Client: My target is a helix-turn-helix transcriptional regulator from Rothia, possibly just one domain of it: MPRKGTGKANRFSELLNEEIKVLMTRQSQTLVSMEEQTGISRNRLSKSVYNSESPLNTNELDQLCKALGAKPSEVVRRAERALQYESFALAAYRSDEPKGADEIFE

The starting nanobody, numbered sequentially along its chain, is: QVQLQESGGGLVQAGGSLRLSCAASGSTSSIIVMGWYRQAPGKEREFVAGITSSGITDYADSVKGRFTISRDNDTVYLQMNSLKPEDTAVYYCAALTRNRAVPGGLERYWGQGTQVTVSS

Backbone model:
């Protein structure tokens, strides 16, 4: 059976990658500093966390969360909430008149 | 920032089909909804179809069963079948983005529009 690489991240994985990116941004972490703390190469971090070209795997998520002082359970919960808000966003977007960037949810 | 490029509009006879495309570029991972609106002469702009980044779809009642929205990565398509003269309008691609680094960071982006004309 041919084994393909990871491939492009699905939407949940994109949201998970984004949660990590948000944490790195808030802590002013660089790709260099995260590589030093986790052993995950800068190229891998760029392709996953920043560009969502591929999903983080669970080992990488664990390593990143430890370096960032975050609980993996909380990162997953935030990604799940973001995914749930997309269905609400569609419903609200459909029913809303074009009035500019009025908020759907926070 | 998100940029939207529409294509696929044109003239078609009643009962015919067209496929609209909307390619998104820029910060496309921030997009949470992409969709299509249309505006006929003398009417208000109205929702046609939308799709979330997770793949959930919705349609205006007037197009259900005839139009199908789909996505492939950062491109959204609107397959329009069984077209009627009342489908004549300028069709606009629209995206709703979320910037989670900023409180209340929701923004809407619009394409330039593409004309669809359905003749009897």
């Amino acid at each position: 059976m041919p084994r393909k690489g990871t491939g492009k991240a699905n939407r949940f994985s994109e949201l998970l990658n984004e949660e990590i990116k948000v944490l790195m941004t808030r802590q002013s972490q660089t790709l260099v500093s995260m590589e030093e703390q986790t052993g995950i190469s800068r190229n891998r971090l760029s392709k996953s966390v920043y560009n969502s070209e591929s999903p983080l795997n669970t080992n990488e998520l664990d390593q990143l969360c430890k370096a960032l002082g975050a609980k993996p359970s909380e990162v997953v919960r935030r990604a799940e909430r973001a995914l749930q808000y997309e269905s609400f966003a569609l419903a609200a977007y459909r029913s809303d008149e074009p009035k500019g960037a009025d908020e759907i949810f926070e | 920032q998100v940029q939207l490029q529409e294509s696929g509009g044109g003239l078609v006879q009643a009962g015919g089909s067209l496929r609209l495309s909307c390619a998104a570029s820029g910060s496309t991972s921030s997009i949470i909804v992409m969709g299509w609106y249309r505006q006929a002469p003398g009417k208000e702009r109205e929702f046609v179809a939308g799709i979330t980044s997770s793949g959930i779809t919705d349609y205006a009642d007037s197009v259900k069963g005839r139009f199908t929205i789909s996505r492939d990565n950062d491109t959204v398509y609107l397959q329009m079948n069984s077209l009627k003269p009342e489908d004549t309008a300028v069709y606009y691609c629209a995206a709703l983005t979320r910037n989670r680094a900023v409180p209340g960071g929701l923004e809407r982006y619009w394409g330039q529009g593409t004309q669809v004309t359905v003749s009897s």

Where does it sit?

Consultant: On a mostly helical surface. The target's A89, L90 and Y93 offer a hydrophobic patch, flanked by E86, R94 and D96, while another helix presents R11, E18 and E19. Every structure and outcome here is a model's prediction, with nothing measured in an assay. Each mutant is compared with the parent, the best design so far.

Client: Take R98E and E107M in CDR3. R98 grazes the target's A82, and E107 has no steady partner. Does the pair favour binding or disfavour it?

Consultant: Disfavours it, by prediction, and the mutant has no reliable placement. Reversing a charge near the target's acidic E18 may be unhelpful, but such sparse original contacts explain little.

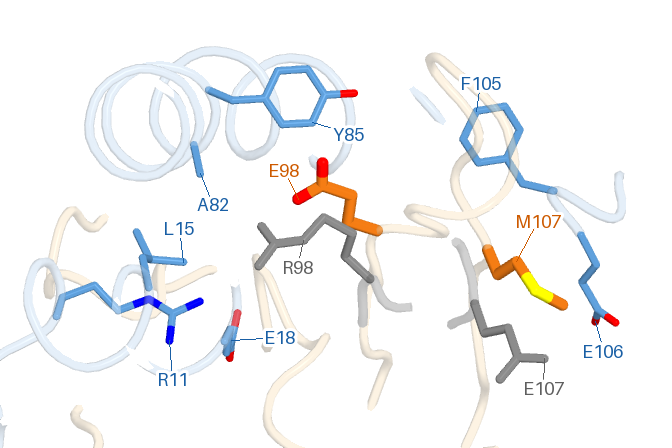
R98E and E107M near the target's E18, A82 and Y85, with old side chains gray, new ones orange and target residues blue. Throughout, dashed lines are the polar contacts of just the one model drawn; the text follows the consensus of the predictions, so the two can differ.

Client: V33 in CDR1 rests against the target's A89 and L90, and S53 in CDR2 against its R11. Up, down, or flat: binding after V33A and S53N?

Consultant: Down, the model says, with no dependable pose. Alanine probably covers less of the hydrophobic patch, though asparagine could share the blame.

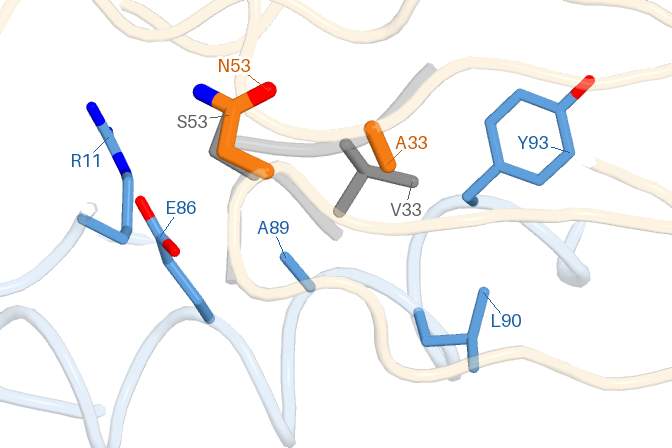
V33A and S53N with the target's R11, A89 and L90.

Client: In CDR2, G50 brushes the target's L90, and Y59 hydrogen-bonds through its backbone to the target's R94. How's binding affected by G50F and Y59A?

Consultant: Negatively, in the prediction, and the docking is uncertain. A backbone bond needn't depend on tyrosine, so I suspect crowding where a ring replaces glycine.

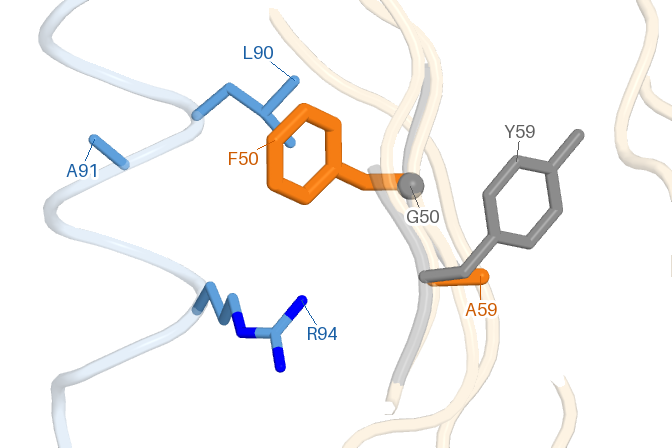
G50F and Y59A laid onto the parent's pose, near the target's L90, A91 and R94.

Client: In CDR3, L106 lightly touches the target's A101 and D102, while R108 lies against its Y93 and salt-bridges its D96. Classify the effect of L106N and R108Q on binding as increased, decreased, or unchanged.

Consultant: Increased, as modelled, so this becomes the parent. N106 hydrogen-bonds to the target's Y85 and D102. Q108 gives up the salt bridge and only skims Y93, and the binder's I32 loses the target's A89. An amide plausibly suits those polar partners better than leucine, but the edits share the credit.

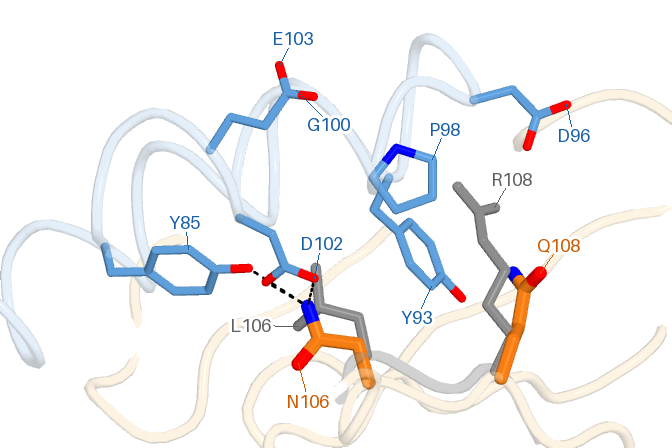
L106N and R108Q with the target's Y85, Y93, D96 and D102.

Client: The binder's A94 touches the target's Y93 and makes a backbone hydrogen bond to it. R100, also in CDR3, salt-bridges the target's E18 and E19 and bonds through its backbone to R26. Should I expect A94I and R100V to boost binding?

Consultant: No, expect a decline, with no trustworthy pose. Valine cannot pair with glutamates, and isoleucine may crowd Y93.

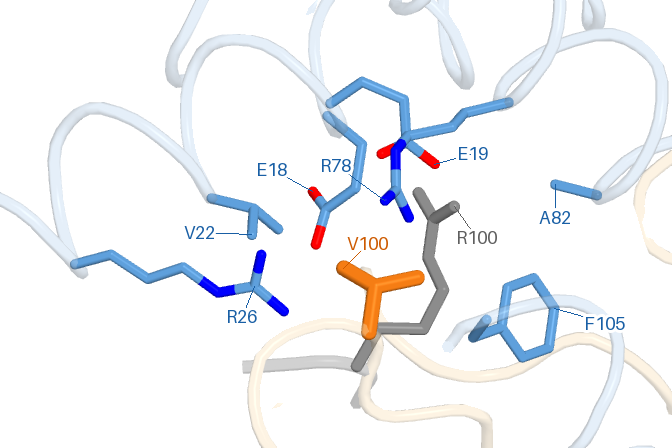
R100V with the target's E18, E19 and R26.

Client: In CDR1, I32 contacts the target's Y85 and E86, and G35 has a backbone hydrogen bond to its Y93. Do I32V and G35P favour binding or disfavour it?

Consultant: They strongly favour predicted binding, and both enter the parent. V32 keeps E86, and P35 sits against Y93. The binder's A94 loses Y93, but its I31 gains a backbone bond to the target's R11, its F47 reaches L90, and its D61 salt-bridges R94. Proline may give the tyrosine ring a rigid, nonpolar seat, although neither edit is tested alone.

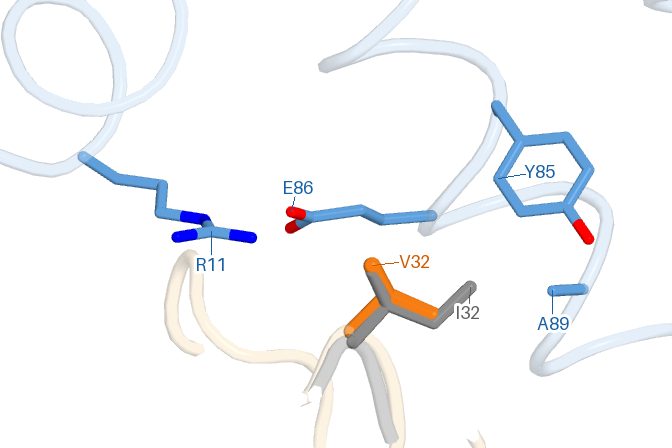
I32V with the target's Y85, E86 and A89.

Client: D58 in CDR2 touches the target's L90 and salt-bridges its R94. R100 now pairs with the target's E19, keeping its backbone bond to R26. Up, down, or flat after D58E and R100G?

Consultant: Far down, by prediction, and the model cannot place it with confidence. Glycine removes the positive charge and may loosen the loop. Glutamate keeps its charge but might overreach R94.

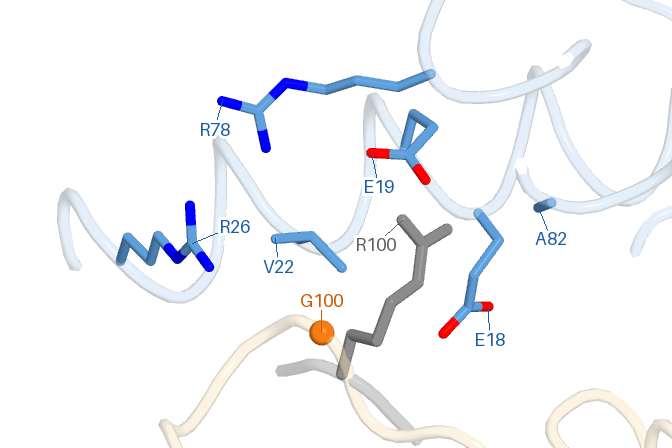
R100G near the target's E19, V22 and R26.

Client: S54 in CDR2 touches the target's R11 and hydrogen-bonds to its E86 through both backbone and side chain. D58 has that bridge to R94. How's binding affected by S54T and D58F?

Consultant: Very negatively, as computed, leaving the pose unresolved. Phenylalanine cannot make the salt bridge, and threonine's extra methyl may fit poorly beside E86.

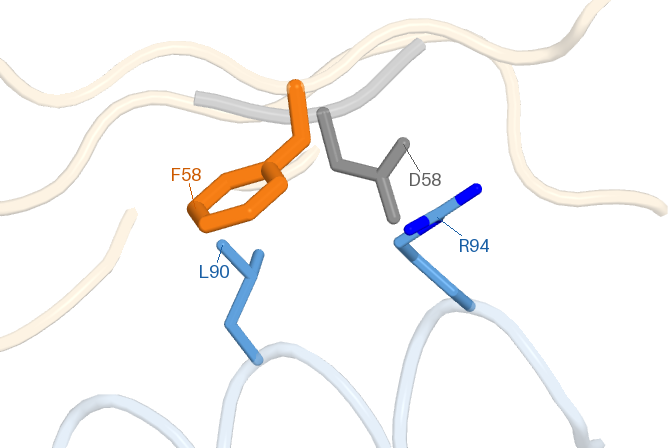
D58F with the target's L90 and R94.

Client: P35 meets the target's Y93, while R98 lies along its Y85 and hydrogen-bonds to the backbone of its F105. Classify the effect of P35M and R98M.

Consultant: Sharply decreased, in the model. M35 still meets Y93, and M98 touches the target's Y85, A101 and F105, which the binder's R100 also reaches. However, the binder's V33 and F47 lose Y93, and its I31 loses the bond to R11. Extra nonpolar contact apparently fails to compensate for a disturbed fit around Y93.

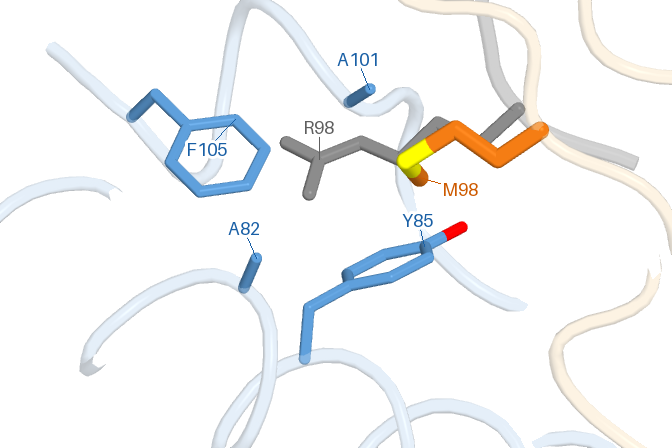
R98M with the target's Y85, A101 and F105.

Client: S53 touches the target's R11, and L96 in CDR3 its Y93. Should I expect S53I and L96F to boost binding?

Consultant: No, expect a steep decline, without a credible pose. Both add bulk, perhaps more than these spots can hold.

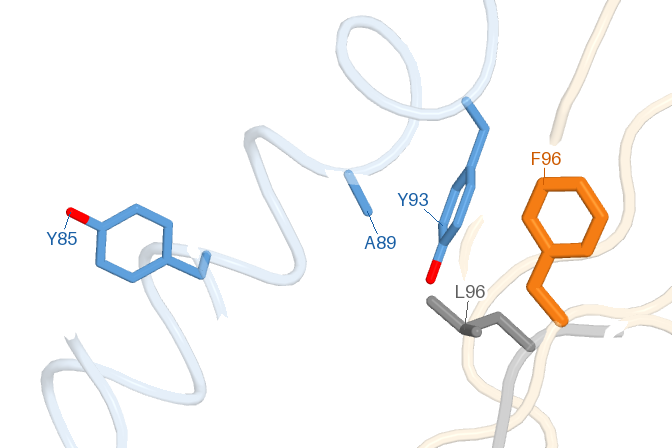
L96F with the target's Y85, A89 and Y93.

Client: What about P35T and R100Y, replacing the proline against the target's Y93 and the arginine linked to its E19 and R26? Favourable or unfavourable?

Consultant: Strongly unfavourable, by prediction. T35 retains Y93, and Y100 lies against the target's L15, E18 and A82, without a salt bridge. The binder also loses contacts from I31 to R11, Y37 to Y93, and N106 to D102. Both the missing charge and the lost rigidity of proline could matter.

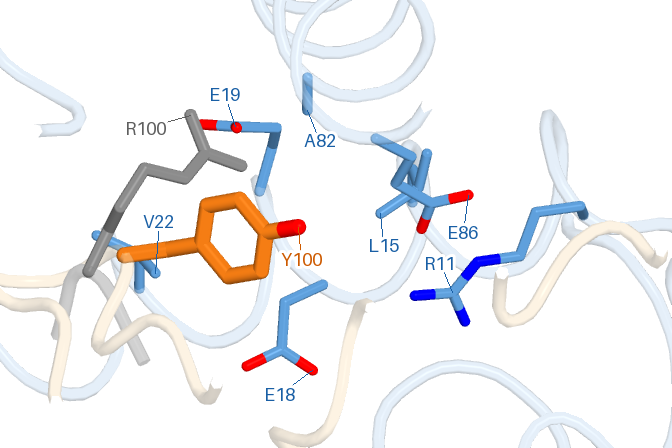
R100Y among the target's L15, E18, E19 and A82.

Client: S54 touches the target's R11 and bonds to its E86, and Y59's backbone bonds to its R94. Up, down, or flat after S54G and Y59F?

Consultant: Up, as predicted, giving a new parent. G54 and F59 keep their backbone bonds, and the binder's V33 gains E86. The serine's side-chain bond and R11 contact disappear, as does I31's bond to R11. Glycine may let the loop settle more comfortably, but the contacts don't clearly explain the gain.

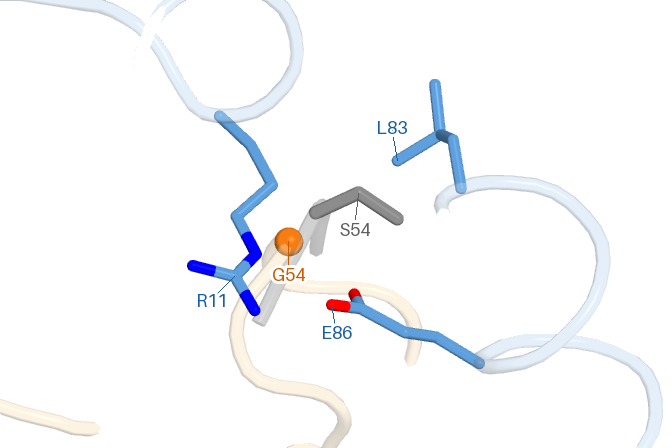
S54G with the target's R11, L83 and E86.

Client: V33 now touches the target's E86, A89, L90 and Y93, and F59 holds the backbone bond to its R94. How's binding affected by V33A and F59Y?

Consultant: Very negatively, the model suggests, with no settled pose. Tyrosine at 59 serves in earlier parents, and V33A recurs in a losing mutant, so I infer that shrinking valine is the likelier cause.

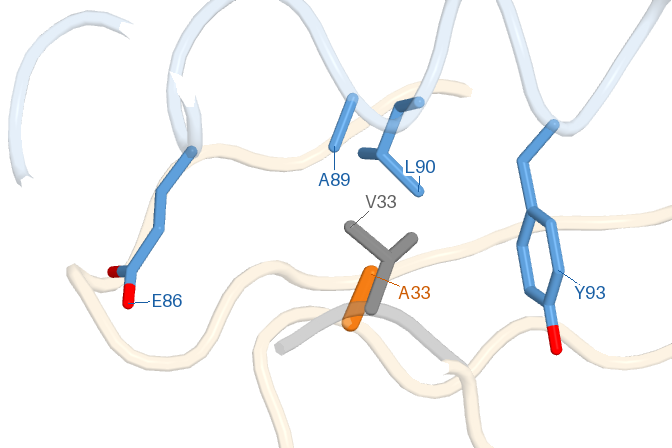
V33A with the target's E86, A89, L90 and Y93.

Client: Next are F59E, at that backbone link to the target's R94, and N106K, where asparagine hydrogen-bonds to the target's Y85 and D102. Increased, decreased, or unchanged?

Consultant: Essentially unchanged in the prediction, so the parent stays. E59 keeps the backbone bond, and K106 leans on Y85 without the hydrogen bonds. The binder's V33 loses E86 and A89, and its R100 loses some close contact with E19. Both edited positions seem tolerant, unless their effects cancel.

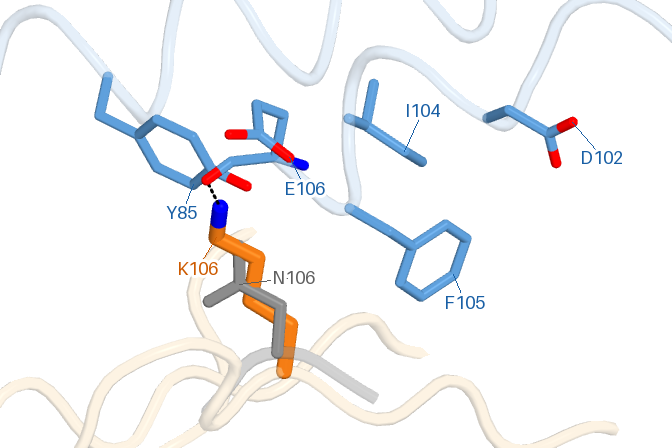
N106K with the target's Y85, D102 and F105.

Client: R98 lies along the target's Y85. R100 salt-bridges the target's E18 and E19, touches A82, and hydrogen-bonds with L15 and R26. Should I expect R98Y and R100F to boost binding?

Consultant: No, expect a large decline, and no convincing pose emerges. Removing two positive charges probably leaves CDR3 poorly matched to this acidic surface.

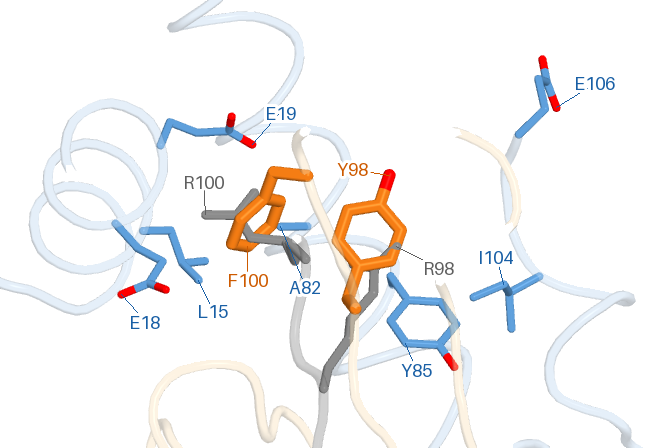
R98Y and R100F near the target's E18, E19 and Y85.

Client: Suppose R100F, at that same glutamate-bound position, comes with S53H, beside the target's R11. Does that favour binding or disfavour it?

Consultant: Disfavours it, as modelled. H53 still touches R11. F100 lies against the target's E18, K21, V22 and T25 and keeps the backbone bond to R26. The binder's R98 takes over the bridges to E18 and E19, trading Y85 for F105, while its V33 loses E86 and its A101 loses V22. That substitution of one arginine for another suggests the glutamates want a positive partner, and may soften the loss.

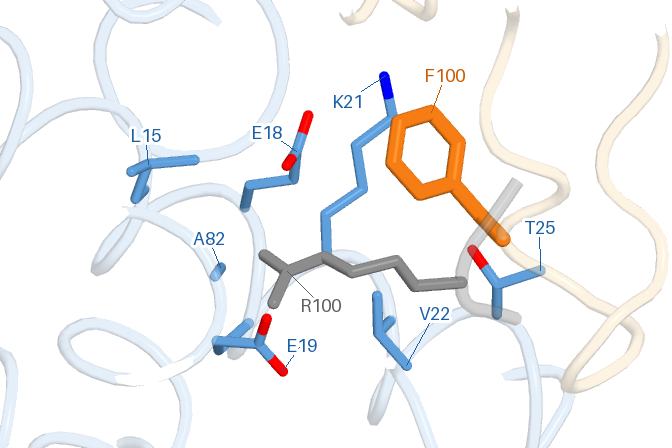
R100F with the target's E18, K21, V22 and T25.

Client: Which design comes out best overall?

Consultant: The one carrying I32V, G35P, S54G, Y59F, L106N and R108Q. Its predicted binding is far better than the start's, and its interface is modelled confidently: QVQLQESGGGLVQAGGSLRLSCAASGSTSSIVVMPWYRQAPGKEREFVAGITSGGITDFADSVKGRFTISRDNDTVYLQMNSLKPEDTAVYYCAALTRNRAVPGGNEQYWGQGTQVTVSS

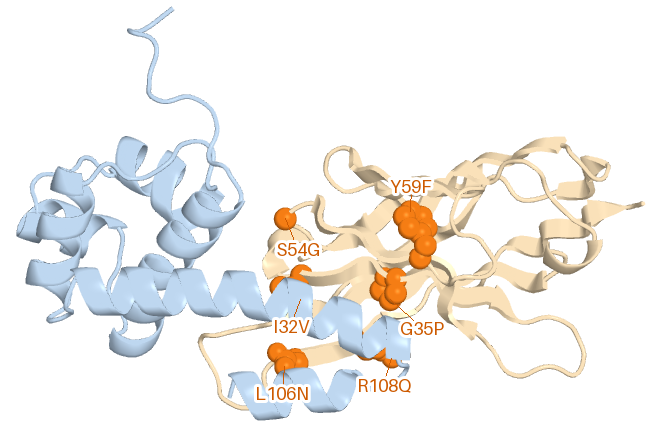
The final complex, with the target pale blue, the binder pale orange and side chains differing from the start as orange spheres.

Client: So what does this target want?

Consultant: The predictions favour close nonpolar cover of the target's A89, L90 and Y93, supplied by the binder's V33, P35, F47 and L96, with Y37 hydrogen-bonding to Y93's backbone and D96. Around that, they favour matched charges: the binder's D58 and D61 for the target's R94, and its R100 for E18 and E19, with R98 nearby along Y85.

Small residues at binder positions 53 and 54 appear to suit the surface by R11 and E86. Position 59 binds through its backbone and accepts several side chains. Asparagine at 106 and glutamine at 108 do well together, although 106 can apparently take lysine.

The predictions argue against shrinking V33, replacing P35, D58 or either of those arginines, and adding bulk at 50, 53, 94 or 96. Since the edits all come in pairs, each single-position preference remains an inference.